# Designing a minibinder for a LytTR family protein

The target is a LytTR family transcriptional regulator DNA-binding domain-containing protein from a Bacteroidota bacterium.

Target sequence: MAVPLTFRKNGFPYIRDGEDVLYAMAKDQNAILQFENGDQEMFGYRLNKFHQLVYLSNLFRRVHRSYLVKLCKVVNCKWLKAILANGEIIPLSRKGYKIVKKYLAMQKKQAALQDSSAS

Starting binder: QEDYTIEEAAEKFSLEHLLRALGFYFNVYQELSENEPEESKEFREMLLEDMGILIRVIIRKIENELENQ

Predicted starting complex, target first:
Amino acid sequence: MAVPLTFRKNGFPYIRDGEDVLYAMAKDQNAILQFENGDQEMFGYRLNKFHQLVYLSNLFRRVHRSYLVKLCKVVNCKWLKAILANGEIIPLSRKGYKIVKKYLAMQKKQAALQDSSAS
Amino acid sequence: QEDYTIEEAAEKFSLEHLLRALGFYFNVYQELSENEPEESKEFREMLLEDMGILIRVIIRKIENELENQ
């Protein structure tokens, strides 16, 4: 689900799609958005506000006190870290680790159920 | 090509998605106005700017739809 986000650079407005965010991290009183193409943007709001904006997309989860990640871009996790599709590694809280492991297991279960229910 | 001008965003995003985003910015604005009216003044002005940008995209999208009628 497309999520238009507004930004300004040198006074000129532009829009980006929040669905292209790979993860968001807290910095001071703001959120830094890491886009899949490598770009970073200052969102200008706290991390929990970005989470509220993208909540209906069901794409993101808070996995660390300072990180919100697009779950479908996590490829593996180990030792309280998530390995992302672009090769980046982000930290996980103990709760975040459980969330990511549950997600990865659910993806495997959905694939298995899809195969077993083939008509 | 992930940066969109107002003209490009009017073509890229559906009216539903634009209105949903506008509602989000407005809800944040209202929450701060009620809970932190003096402390959030500068931040609420930034929210008004964000809403203004979205309104410009919405207006352009509606104009594009009417033009195609």

Every structure and binding change here is a computed prediction, untested by measurement.

## D3M, A9S and F13L

The binder's Asp3 rests against target Tyr14 and Arg16, its Ala9 against Ile15, and its Phe13 against Ala2, Pro4, Ile15 and Asp17. Do D3M, A9S and F13L improve predicted binding, or are they a liability?

They are a severe liability, leaving no reliable bound structure. The packing around target Ile15 may be sensitive, but no single swap can be blamed.

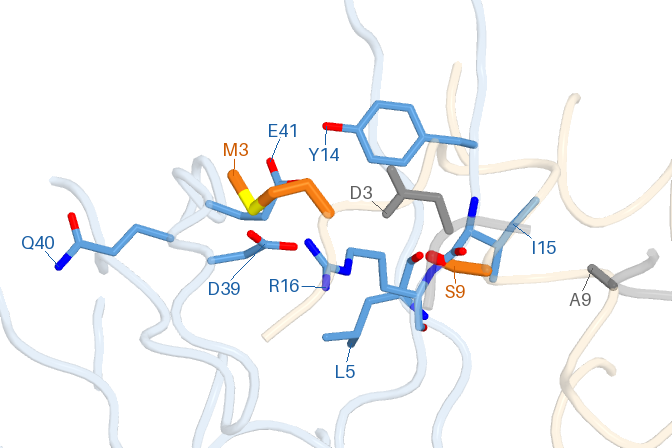
D3M and A9S overlaid on the earlier pose near target Tyr14, Ile15 and Arg16, with old side chains gray, new ones orange and target residues blue. Each close-up shows one of several predicted models, with close polar atoms joined by dashes; the discussion ignores those that don't recur across predictions.

## I6L

Binder Ile6 only grazes target Pro13 and Ile15. Does I6L tighten or loosen the modelled complex?

It loosens it greatly, and the binder cannot be placed with confidence. Such faint contacts do not explain so large a loss.

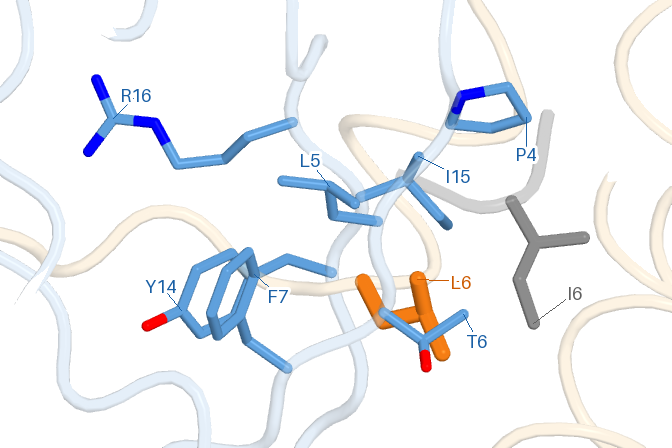
I6L overlaid on the earlier pose near target Tyr14 and Ile15.

## F13D

Binder Phe13 reaches from a loop to target Ala2, Pro4, Ile15 and Asp17. What verdict would you give F13D?

Very unfavourable: predicted binding drops sharply, and no dependable pose emerges. A carboxylate probably suits neither this largely nonpolar patch nor the negative charge of target Asp17.

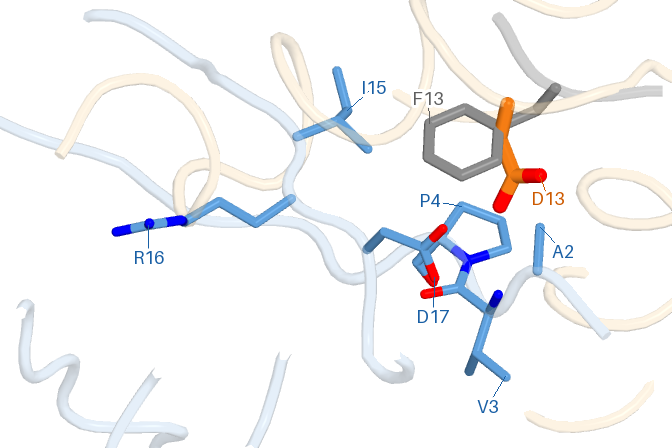
F13D overlaid on the earlier pose near target Pro4, Ile15 and Asp17.

## H17D

His17, in the binder's second helix, leans on target Met1 and Ala2. Would H17D damage binding?

It wouldn't; predicted binding improves, and this design becomes the running best. Binder Asp17 still touches target Ala2 and now hydrogen-bonds to its backbone. A short, charged acceptor seems well matched to that backbone.

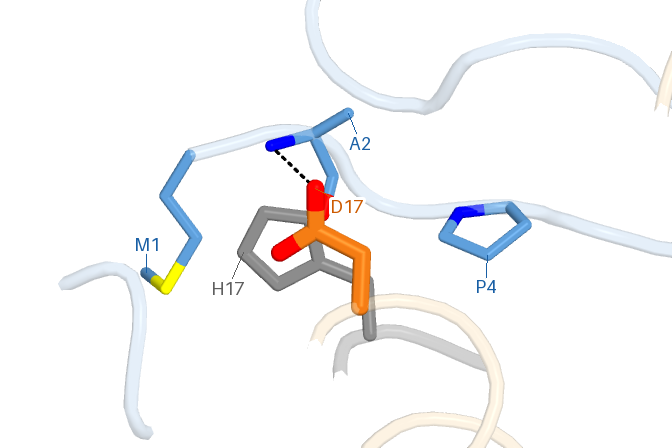
H17D beside target Met1, Ala2 and Pro4.

## L18F, Y25R and L47E

Binder Leu18 touches target Pro4, while binder Leu47 has no lasting partner. Binder Tyr25 meets target Leu53 and hydrogen-bonds to Thr6 through both its backbone and side chain. How does predicted affinity respond to L18F, Y25R and L47E?

It falls. The new Phe18 adds target Ile15 and Glu47 hydrogen-bonds to target Tyr45, but Arg25 merely brushes the surface. Losing the tyrosine's bonds may outweigh those gains.

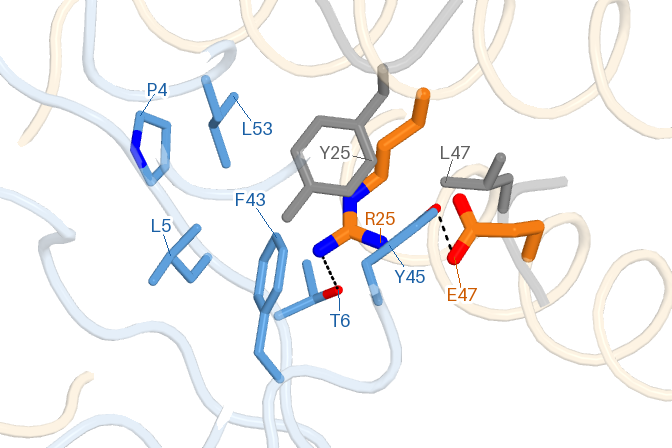
Y25R and L47E near target Thr6, Tyr45 and Leu53.

## A21N, F24D and V28I

Along the binder's second helix, Ala21 meets target Pro4, Phe24 covers target Leu53 and Leu56, and Val28 skims target Lys49 and Gln52. Are A21N, F24D and V28I an improvement or a liability?

They are a large predicted liability, with no trustworthy bound pose. Putting polar groups against proline and leucines is a plausible cause.

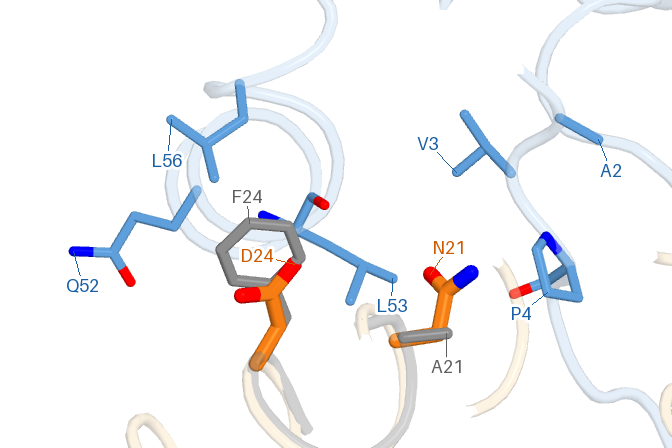
F24D and A21N overlaid on the earlier pose near target Pro4, Leu53 and Leu56.

## T5V, F24M and L32S

Binder Thr5 grazes target Ile15, Phe24 lies on the target's Leu53 and Leu56, and binder Leu32 touches target Lys49. In the model, do T5V, F24M and L32S tighten or loosen the complex?

They tighten it, and all three join the running best. Val5 meets target Phe12 and Tyr14, Met24 fits against target Val3, Leu53 and Val54, and Ser32 has no stable contact. The new nonpolar packing may compensate for a lost backbone hydrogen bond between binder Tyr4 and target Ile15.

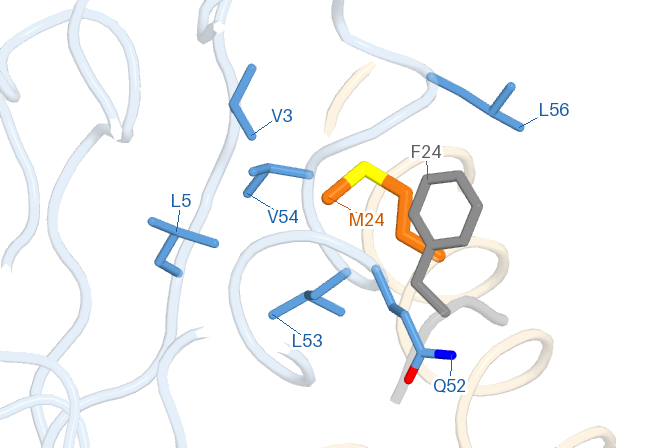
F24M among target Val3, Leu53, Val54 and Leu56.

## D17Q, R20M and L54F

In the binder, Asp17 bonds to the backbone of target Ala2, Arg20 touches target Met1, and Leu54 touches target Thr6. What is your verdict on D17Q, R20M and L54F?

Strongly unfavourable; computed binding goes far down. Gln17 keeps the bond, Met20 adds target Val3, and Phe54 adds target Pro4. However, binder Ala9, Phe13 and Leu18 each lose a contact, so the larger side chains may disturb the fit.

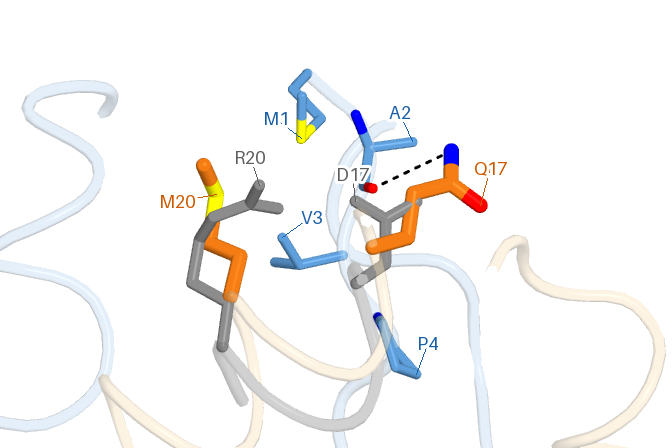
D17Q and R20M beside target Met1, Ala2 and Val3.

## V28A

Binder Val28 now sits against target Gln52 and Leu53. Does V28A damage binding?

It doesn't; predicted binding is about the same, and the running best keeps valine. Ala28 retains both neighbours, and its backbone hydrogen-bonds to target Gln52. Gains and losses elsewhere may cancel.

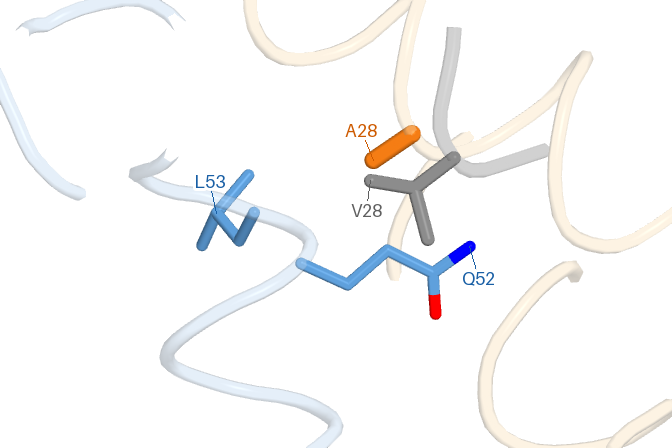
V28A beside target Gln52 and Leu53.

## D17P

Binder Asp17 touches target Ala2 and Pro4, hydrogen-bonding to the alanine's backbone. What happens to predicted affinity with D17P?

It falls. Proline keeps the packing, but its side chain cannot accept a hydrogen bond. Binder Arg20 bonds to that backbone instead, apparently without making up the loss.

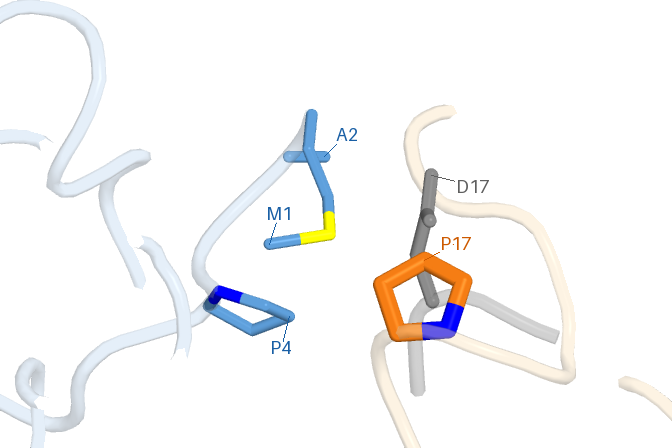
D17P beside target Ala2 and Pro4.

## Q1Y, F43L and D50N

Binder Gln1 brushes target Phe12, and binder Phe43 rests on target Tyr45 and Lys49. Asp50, in the binder's third helix, hydrogen-bonds to target Thr6 and Tyr45 and forms a salt bridge with Arg8. Do Q1Y, F43L and D50N help binding, or are they a liability?

They are a major predicted liability. Tyr1 settles on target Phe12, Leu43 keeps its position's partners, and Asn50 preserves the hydrogen bonds but loses the salt bridge. The missing charge is a suspect, though it is not tested alone.

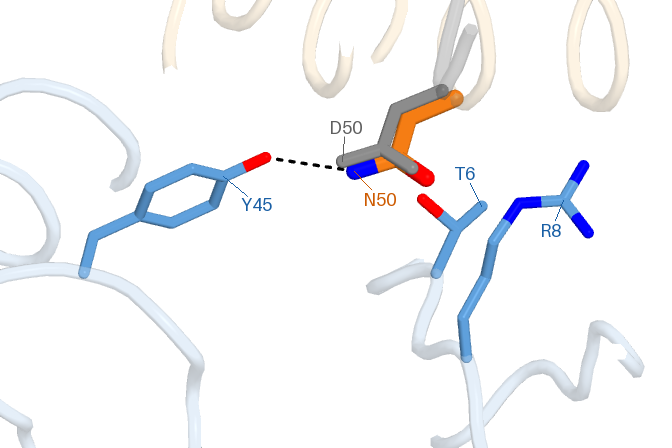
D50N near target Thr6, Arg8 and Tyr45.

## D17Q, V28M and I53F

The binder's Asp17 bonds to target Ala2, its Val28 meets target Gln52 and Leu53, and its Ile53 meets target Pro13. Is the modelled complex tighter or looser with D17Q, V28M and I53F?

Much looser. Phe53 spreads over target Pro13, Tyr14 and Ile15, and Met28 reaches target Lys49, but Gln17 lacks the backbone bond. The added bulk may shift the binder unfavourably.

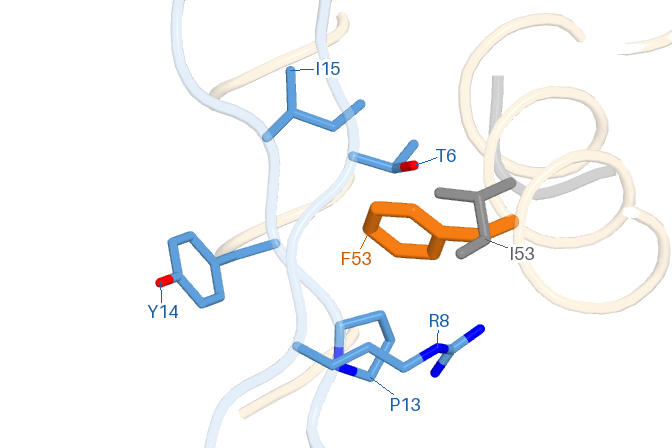
I53F near target Pro13, Tyr14 and Ile15.

## D17Q, E36A and F43Y

Besides binder Asp17's bond to target Ala2, consider binder Glu36, salt-bridged to target Lys49, and binder Phe43, against target Tyr45 and Lys49. Do D17Q, E36A and F43Y damage binding?

They do; predicted binding suffers badly. Tyr43 keeps the same neighbours, but the backbone bond and salt bridge disappear. Each design with Gln17 fares poorly, even when that bond survives, suggesting that aspartate's length or charge matters, although other swaps always accompany it.

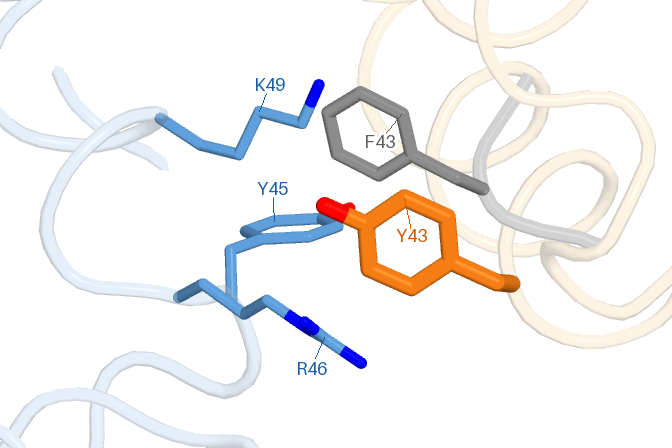
F43Y near target Tyr45 and Lys49.

## F13L, E31S and E49F

Binder Phe13 covers the target patch around Pro4 and Ile15, binder Glu31 grazes target Gln52, and binder Glu49 pairs with target Arg8. Where does predicted affinity go with F13L, E31S and E49F?

It falls steeply, and no convincing complex forms. Leucine may be too small to replace the ring, though the other swaps could contribute.

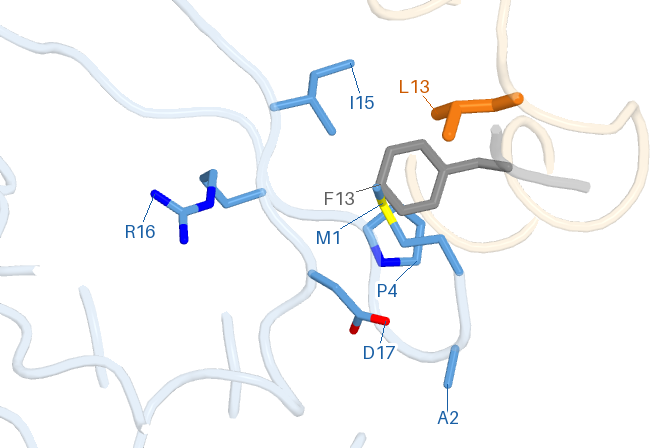
F13L near target Ala2, Pro4 and Ile15.

## E36K, L47A and E49R

The binder's Glu36 and Glu49 form salt bridges with target Lys49 and Arg8 respectively, and its Leu47 touches target Tyr45. Are E36K, L47A and E49R a gain or a liability?

Neither; the prediction is roughly neutral, and the running best stands. Both bridges vanish, Arg49 lies near the like-charged target Arg8, and Ala47 scarcely reaches target Tyr45. These bridges seem dispensable, or new packing on target Leu56 offsets their loss.

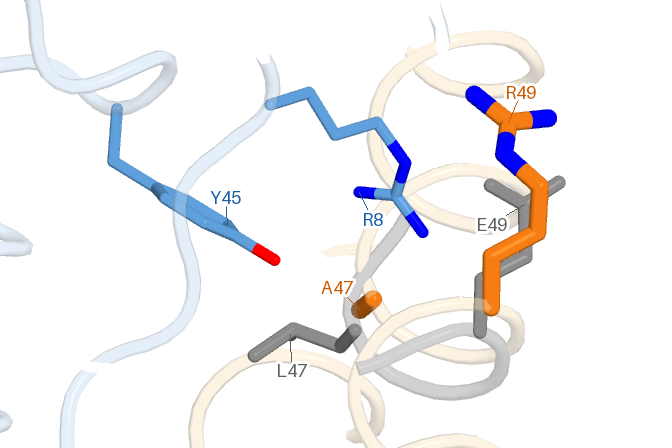
E49R and L47A near target Arg8 and Tyr45.

## G23I, V28A and E42D

Binder Gly23 and Glu42 have no persistent target contacts, while binder Val28 rests on target Gln52 and Leu53. Do G23I, V28A and E42D tighten or loosen the computed complex?

They tighten it, giving a new running best. Ile23 brushes target Leu56, while the backbones of Ala28 and Asp42 hydrogen-bond to target Gln52 and Tyr45 respectively. Since V28A alone is neutral, the gain probably needs at least one of its companions.

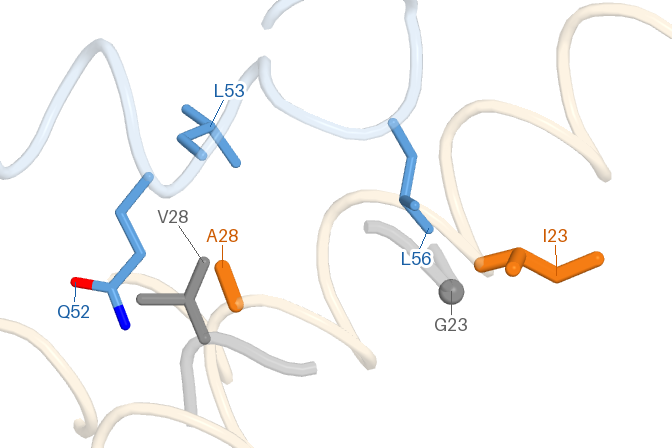
V28A and G23I near target Gln52, Leu53 and Leu56.

## What this target asks of a binder

That last design is the overall best. It carries T5V, H17D, G23I, F24M, V28A, L32S and E42D, and is predicted to bind far better than the start, with a confidently modelled interface.

Final binder: QEDYVIEEAAEKFSLEDLLRALIMYFNAYQESSENEPEESKDFREMLLEDMGILIRVIIRKIENELENQ

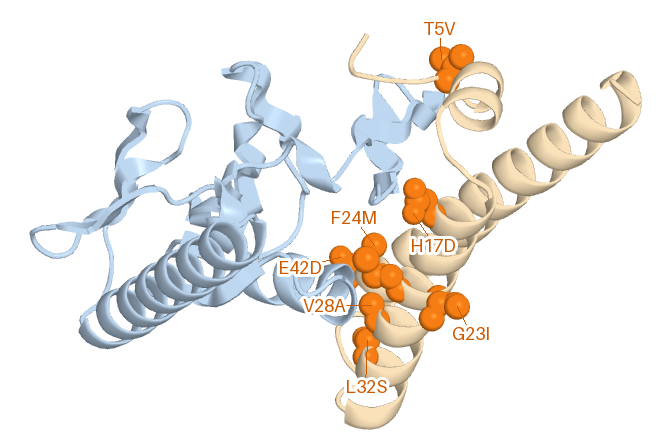
The final complex, with the target pale blue, the binder pale orange and changed side chains as orange spheres.

The predictions favor phenylalanine at binder position 13, over target Pro4 and Ile15, and aspartate at position 17, bonded to the backbone of target Ala2. Single swaps support both choices.

Grouped swaps suggest the rest. They favor a small nonpolar residue at binder position 21, and a hydrophobic one such as methionine at 24, facing target Val3, Leu53 and Val54. They also favor tyrosine at 25, bonding to target Thr6, and aspartate at 50, pairing with target Arg8. Alanine suffices at binder position 28, and the charges at 36 and 49 appear negotiable.

The models discourage charged or polar groups on the nonpolar patches, leucine at binder position 6, and proline or probably glutamine at 17. Designs with phenylalanine at 53 or 54 also fare poorly despite reaching new target residues, so a wider reach alone does not promise better predicted binding.